Interviewer: A tyrosine on one of the target's strands meets both helices of our 65-residue minibinder. The target is an EndoU domain-containing protein from Aneurinibacillus migulanus.

Target sequence: FFASQGTGNTRLGKLSYNYDGTWTSSGGLVYGFDRKFGNRVNHVLAHTEPNLTKANHTVFNVDKTKVLEIVDEAWMKKRQPLVNDPGTYIVPMERIVGTNSETAVRLVVKPGTNKIITAYPVVPQN

Starting binder: MSEEEREVLEAYRKYLRSTLEILKLAYADDPEEFLRLLKQSFSESAARTIETIRRELEEGDDYDN

Predicted structure:
Amino acid sequence: FFASQGTGNTRLGKLSYNYDGTWTSSGGLVYGFDRKFGNRVNHVLAHTEPNLTKANHTVFNVDKTKVLEIVDEAWMKKRQPLVNDPGTYIVPMERIVGTNSETAVRLVVKPGTNKIITAYPVVPQN
Amino acid sequence: MSEEEREVLEAYRKYLRSTLEILKLAYADDPEEFLRLLKQSFSESAARTIETIRRELEEGDDYDN
Repeated sequence: FFASQGTGNTRLGKLSYNYDGTWTSSGGLVYGFDRKFGNRVNHVLAHTEPNLTKANHTVFNVDKTKVLEIVDEAWMKKRQPLVNDPGTYIVPMERIVGTNSETAVRLVVKPGTNKIITAYPVVPQN
Repeated sequence: MSEEEREVLEAYRKYLRSTLEILKLAYADDPEEFLRLLKQSFSESAARTIETIRRELEEGDDYDN
């Protein structure tokens, strides 16, 4: 028995709801349970509003409905994870994606998996 | 009810609330699909989701940003 997926375009992008309660993007990222936000989709979408209580909080420069598309693009463009932080990718996007002129996405998955933890704009580091 | 069972129940309630919010955004103009998937989350997905939550709570992943 295969898990059923509702495939097709949604107002959040190409996102399918799975029988195990998770969501899968067309690029293959899996958004599951999140202890703070309930679901990793909501965790990522929190980066559409400022948060003055966090030092490292950044904001995507697009409407909420376009964010997961950017994150899926980052997943498709990723290369090697950080040597000292497995599961983390700094993905250059070759355009501004954040409100403070960030041009990269920090994408964090559970190491060696497609299970996303979070994603947000960052300044690329050399 | 044990402490572990209470923690799982509260996490499951939070997960369902967040799923409702996602469905509202994703299917704002498709009420039939919205209702179908909402029903799935309470029925067909419930046991699998609860087991996933139980596993995730044991792993203790915590990422603030």

How is each design judged?

Designer: Against the parent sequence, the best so far, which only an improvement replaces. All structures and outcomes are computed predictions, with nothing measured in a lab.

Interviewer: Binder Leu57 touches target Phe33 and Arg35, while Asp61 grazes target Arg40. Does L57W+D61Y help or hurt predicted binding?

Designer: It hurts. Trp57 keeps both neighbours and Tyr61 reaches target Lys110, Pro111 and Ile117, but binder Glu7 loses its salt bridge to Arg35. The contacts offer no clear cause.

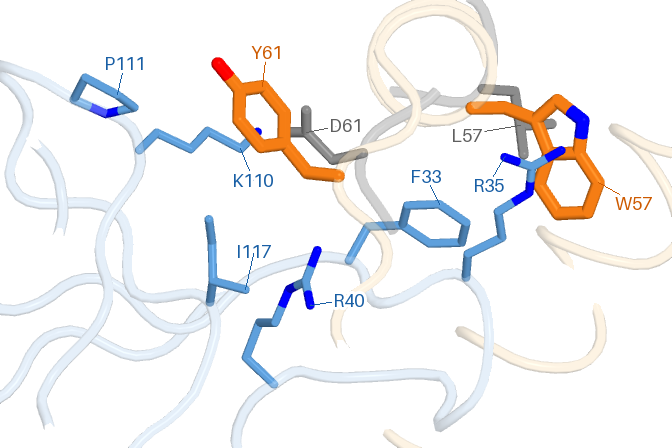
L57W+D61Y near target Phe33, Arg35 and Lys110, with old side chains gray, new ones orange and target residues blue. The close-ups each come from a single predicted structure, whose polar contacts are dashed; the description keeps to bonds found in a majority of the models.

Interviewer: Binder Tyr15 hydrogen-bonds to the backbone of target Gly21 and Thr22, and Glu56 pairs with target Lys110. Is Y15F+E56M predicted to bind weaker or stronger?

Designer: Weaker, most likely. Both replacements touch target Phe33, but those polar links disappear, and either loss could matter.

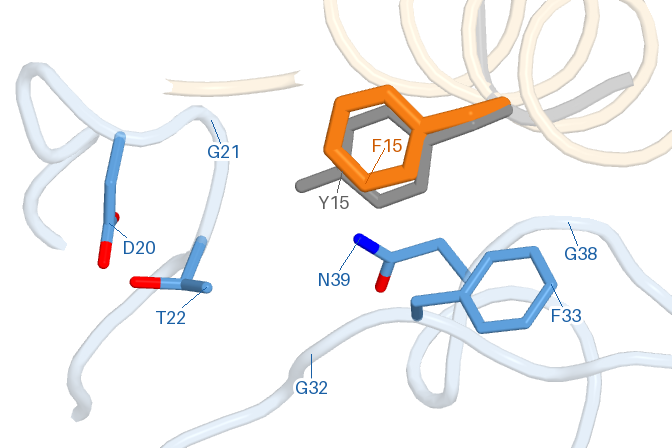
Y15F beside target Gly21, Thr22 and Phe33.

Interviewer: Binder Ala11 rests on target Phe33, and Ser18 hydrogen-bonds to target Asn39's backbone. Is A11G+S18A a predicted upgrade or downgrade?

Designer: An upgrade, and both changes enter the parent sequence. Gly11 hardly reaches Phe33, while Ala18 nestles against target Gly38 and Asn39. A methyl may suit that close approach, though neither change is isolated.

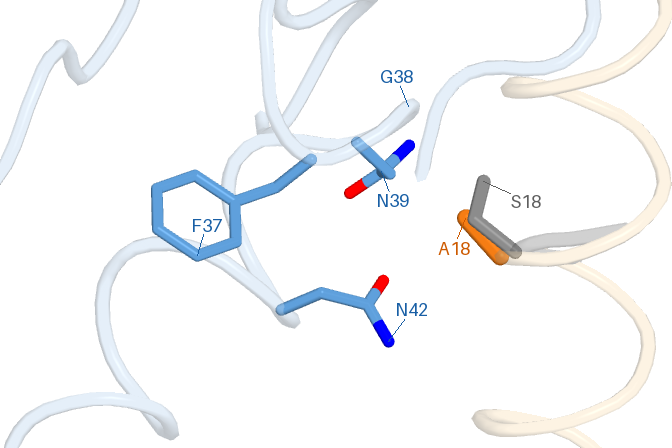
S18A beside target Gly38 and Asn39.

Interviewer: Binder Gly11 skims target Phe33, and Leu57 lies against target Arg35. Is G11F+L57E predicted to bind more strongly?

Designer: No, it appears to bind more weakly. Phe11 finds little contact, and Glu57 only brushes Arg35 despite its opposite charge. Lost leucine packing may contribute.

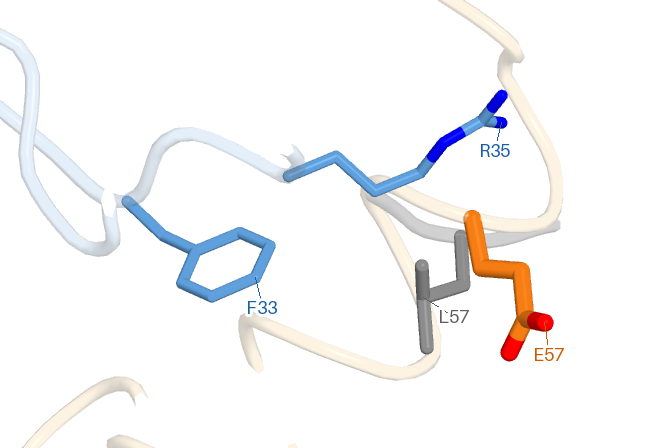
L57E near target Phe33 and Arg35.

Interviewer: Binder Ala18 meets target Gly38 and Asn39, and Ser45 hydrogen-bonds to target Tyr19's backbone. Is the computed effect of A18K+S45V on affinity positive, negative or null?

Designer: Strongly negative. Lys18 reaches target Phe37, Val45 touches Tyr19 without the hydrogen bond, and binder Gln40 and Ser41 leave target Tyr17. Larger side chains may disturb how the helices sit.

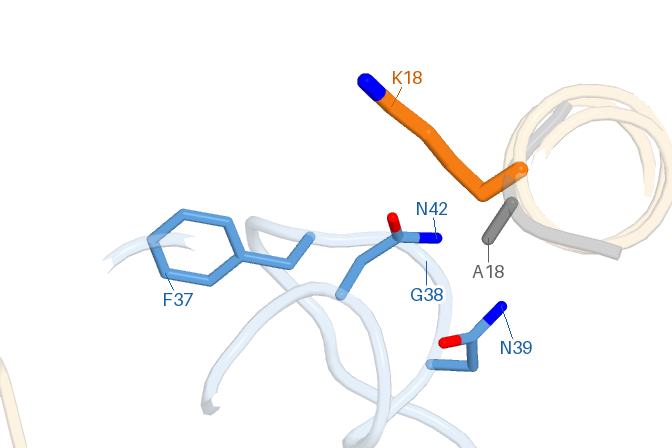
A18K among target Phe37, Gly38, Asn39 and Asn42.

Interviewer: Binder Ser41 touches target Tyr17, while Ala47 has no lasting contact. Does S41A+A47P help or hurt in the predictions?

Designer: It helps, so both are carried forward. Ala41 stays on Tyr17, and Pro47 has no steady partner. Binder Ser45 gains packing and a hydrogen bond with Tyr17, and Thr49 bonds to target Gly21's backbone. Either change might seat the second helix better.

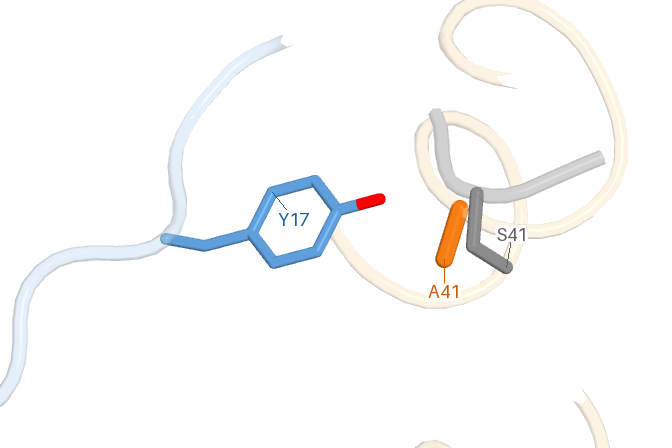
S41A beside target Tyr17.

Interviewer: Binder Ala28, in a loop, grazes target Arg11, and Leu57 contacts target Phe33 and Arg35. Would you expect A28I+L57V to bind weaker or stronger?

Designer: Weaker, most likely. Ile28 adds little, while Val57 loses Phe33 and scarcely reaches Arg35, perhaps because it is shorter.

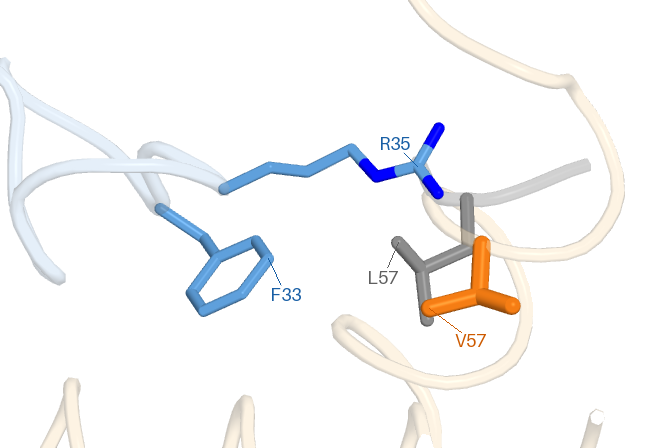
L57V near target Phe33 and Arg35.

Interviewer: Binder Gln40 leans on target Tyr17, and Glu44's backbone hydrogen-bonds to target Tyr19. Is Q40L+E44Q a modelled upgrade or downgrade?

Designer: Neither, a sideways move. Leu40 trades Tyr17 for target Gln5 and Tyr19, and Gln44 loses the bond. Gains and losses may cancel.

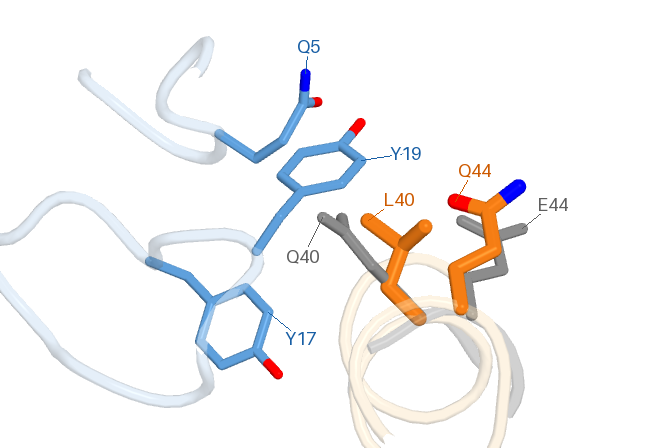
Q40L+E44Q near target Gln5, Tyr17 and Tyr19.

Interviewer: The parent sequence still has Gln40 on target Tyr17 and Leu57 on target Phe33 and Arg35. Is Q40F+L57N predicted to bind more strongly?

Designer: No, it appears comparable. Phe40 spans target Gln5, Tyr17 and Tyr19, while Asn57 makes only glancing contact. The ring may offset the missing leucine, or leucine may be dispensable.

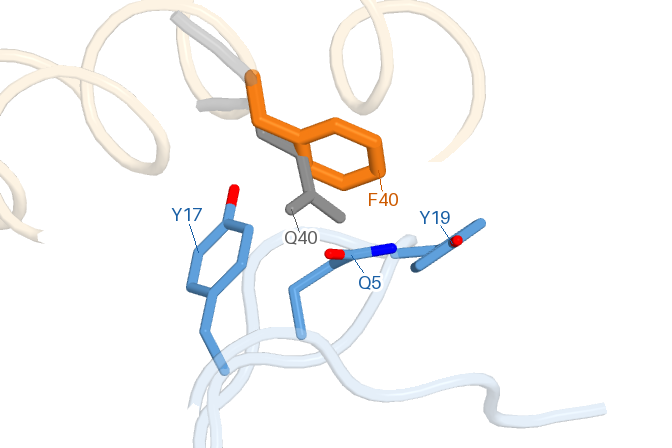
Q40F beside target Gln5, Tyr17 and Tyr19.

Interviewer: Binder Ile53 and Leu57 both press on target Phe33. Is the predicted effect of I53H+L57I positive, negative or null?

Designer: Negative, by a wide margin. Both still touch Phe33, but Ile57 misses target Arg35, and the second helix loses contacts at target Tyr17 and Gly21. Polar histidine or isoleucine's different branching may fit poorly against the ring.

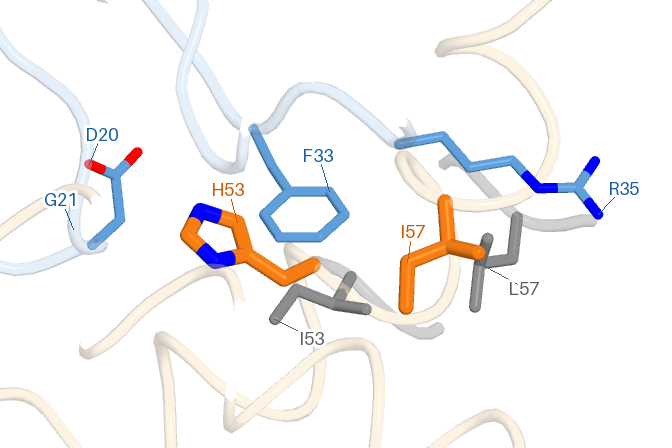
I53H+L57I near target Phe33 and Arg35.

Interviewer: Binder Glu21 hydrogen-bonds to target Asn42, and Tyr27 covers target Thr10 and Trp23. Does E21Y+Y27S help or hurt modelled binding?

Designer: It hurts badly. Tyr21 merely skims the surface, Ser27 has no stable contact, and binder Ala26 loses its backbone bond to target Arg11. Removing the ring at 27 plausibly loosens the loop, though losing Glu21 could also matter.

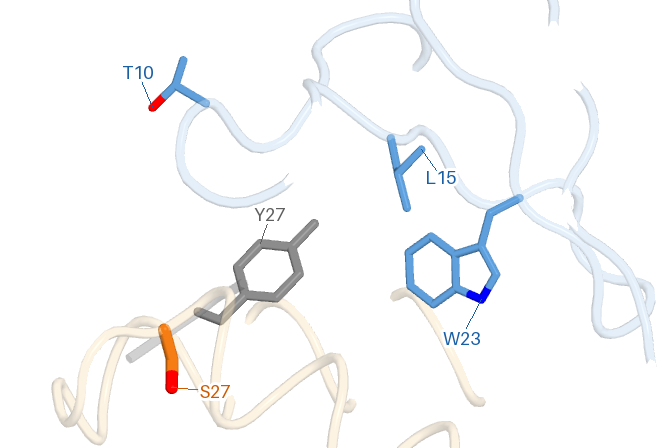
Y27S near target Thr10, Leu15 and Trp23.

Interviewer: Back to binder Gln40 and Glu44, on target Tyr17 and Tyr19. Is Q40R+E44D expected to bind weaker or stronger?

Designer: Probably neither, roughly equal. Arg40 touches both tyrosines and hydrogen-bonds to Tyr19, possibly replacing the bond lost at Asp44.

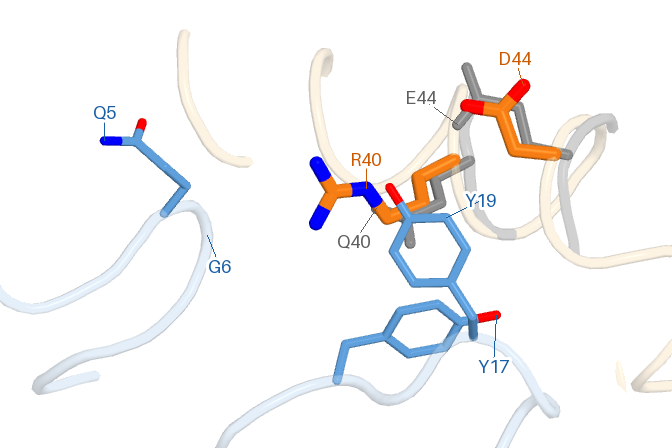
Q40R+E44D beside target Tyr17 and Tyr19.

Interviewer: Binder Glu21 bonds to target Asn42, while Ala26 lies along target Thr10, Arg11 and Leu12. Is E21I+A26L a predicted upgrade or downgrade?

Designer: Neither. Ile21 gives up the hydrogen bond, and Leu26 shifts to target Leu15 and Leu68. New hydrophobic packing may compensate for the lost contacts.

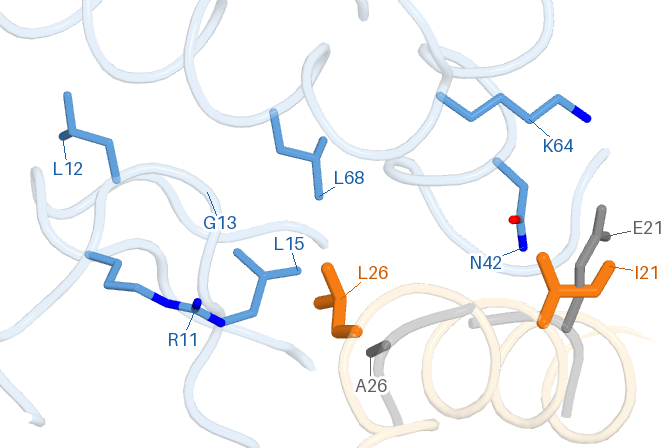
E21I+A26L near target Leu15, Asn42 and Leu68.

Interviewer: Binder Leu25 touches target Leu12, and Thr49 bonds to the backbone of target Asp20 and Gly21. Is L25F+T49V predicted to bind more strongly?

Designer: No, it looks comparable. Phe25 adds target Arg11, Lys64 and Thr65, while Val49 lacks the hydroxyl for those bonds. It may be an even trade.

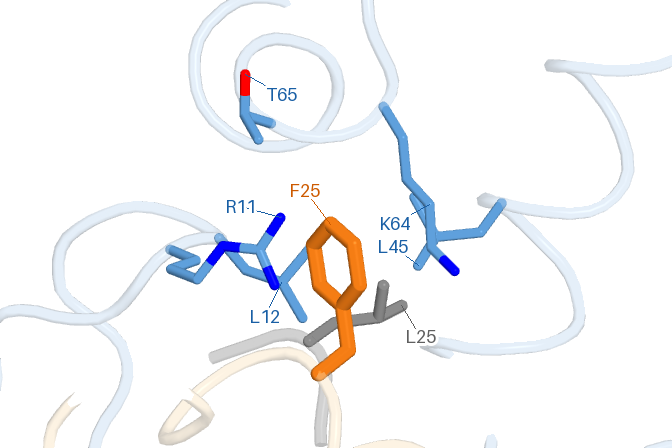
L25F among target Arg11, Leu12, Lys64 and Thr65.

Interviewer: Binder Ala28 just reaches target Arg11, and Gln40 rests on target Tyr17. Is the computed effect of A28L+Q40F positive, negative or null?

Designer: Negative. Leu28 finds no steady partner, Phe40 contacts target Tyr17 and Tyr19, and binder Ser45 loses its bond to Tyr19. Both designs enlarging position 28 fare worse, suggesting bulk is unhelpful there, though neither isolates it.

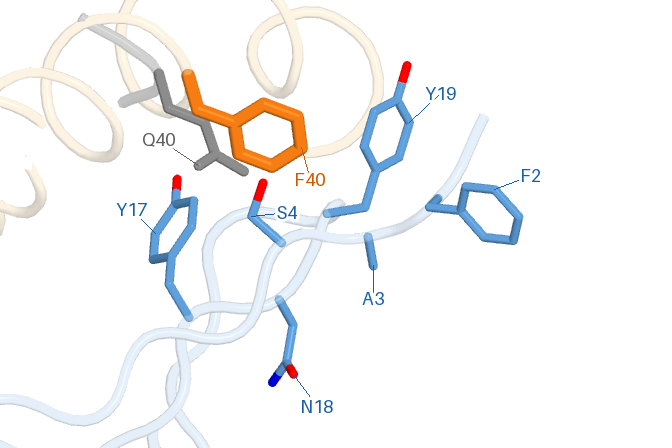
Q40F near target Tyr17, Asn18 and Tyr19.

Interviewer: Binder Asp29 forms a salt bridge with target Arg11, and Leu37 sits on target Tyr17. Does D29W+L37M help or hurt predicted binding?

Designer: It hurts. Trp29 moves to target Lys14 and Thr65, and Met37 to target Leu15 and Trp23. Binder Leu23 and Leu25 lose their old partners, so the binder seems to shift into a less favorable position.

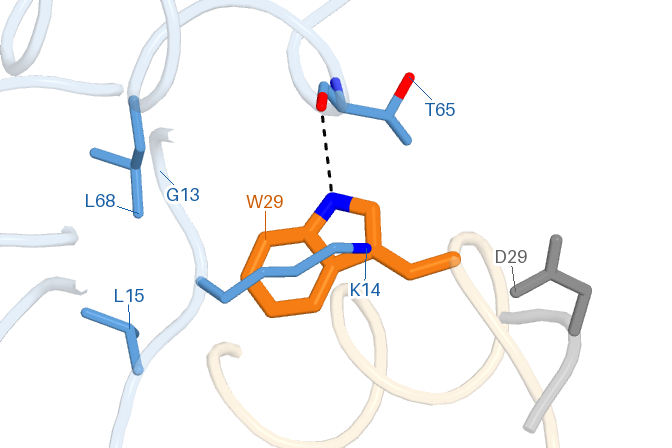
D29W near target Lys14 and Thr65, with the old binder laid onto the new pose.

Interviewer: Which design comes out best overall?

Designer: The one carrying A11G+S18A+S41A+A47P, predicted to bind better than the start, with a confidently modelled interface.

Final sequence: MSEEEREVLEGYRKYLRATLEILKLAYADDPEEFLRLLKQAFSESAPRTIETIRRELEEGDDYDN

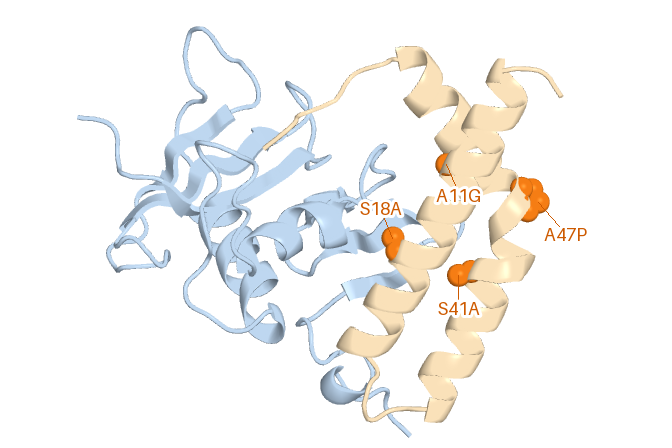
The whole final complex, target pale blue and binder pale orange, with side chains that differ from the start as orange spheres.

Interviewer: So what does this target want from a binder?

Designer: Changes come in pairs, so individual preferences are inferences. The predictions favor small residues at binder positions 18 and 41, with Leu37, Ala41 and Ser45 gathered around target Tyr17. They favor aromatic Tyr27 and aliphatic Ile22 and Leu23 against target Trp23, and hydrophobic Ile53 and Leu57 against target Phe33.

They also favor hydroxyls on binder Tyr15 and Ser45, and acidic Asp29 and Glu56 facing target Arg11 and Lys110. The binder's tail, Tyr63 to Asn65, adds contacts whose importance is untested.

Binder positions 40 and 44 look tolerant. Avoid bulk at 18 and 28, removing the ring at 27, and replacing Leu57, which at best breaks even. Here, a larger side chain that touches more of the target does not reliably improve predicted binding.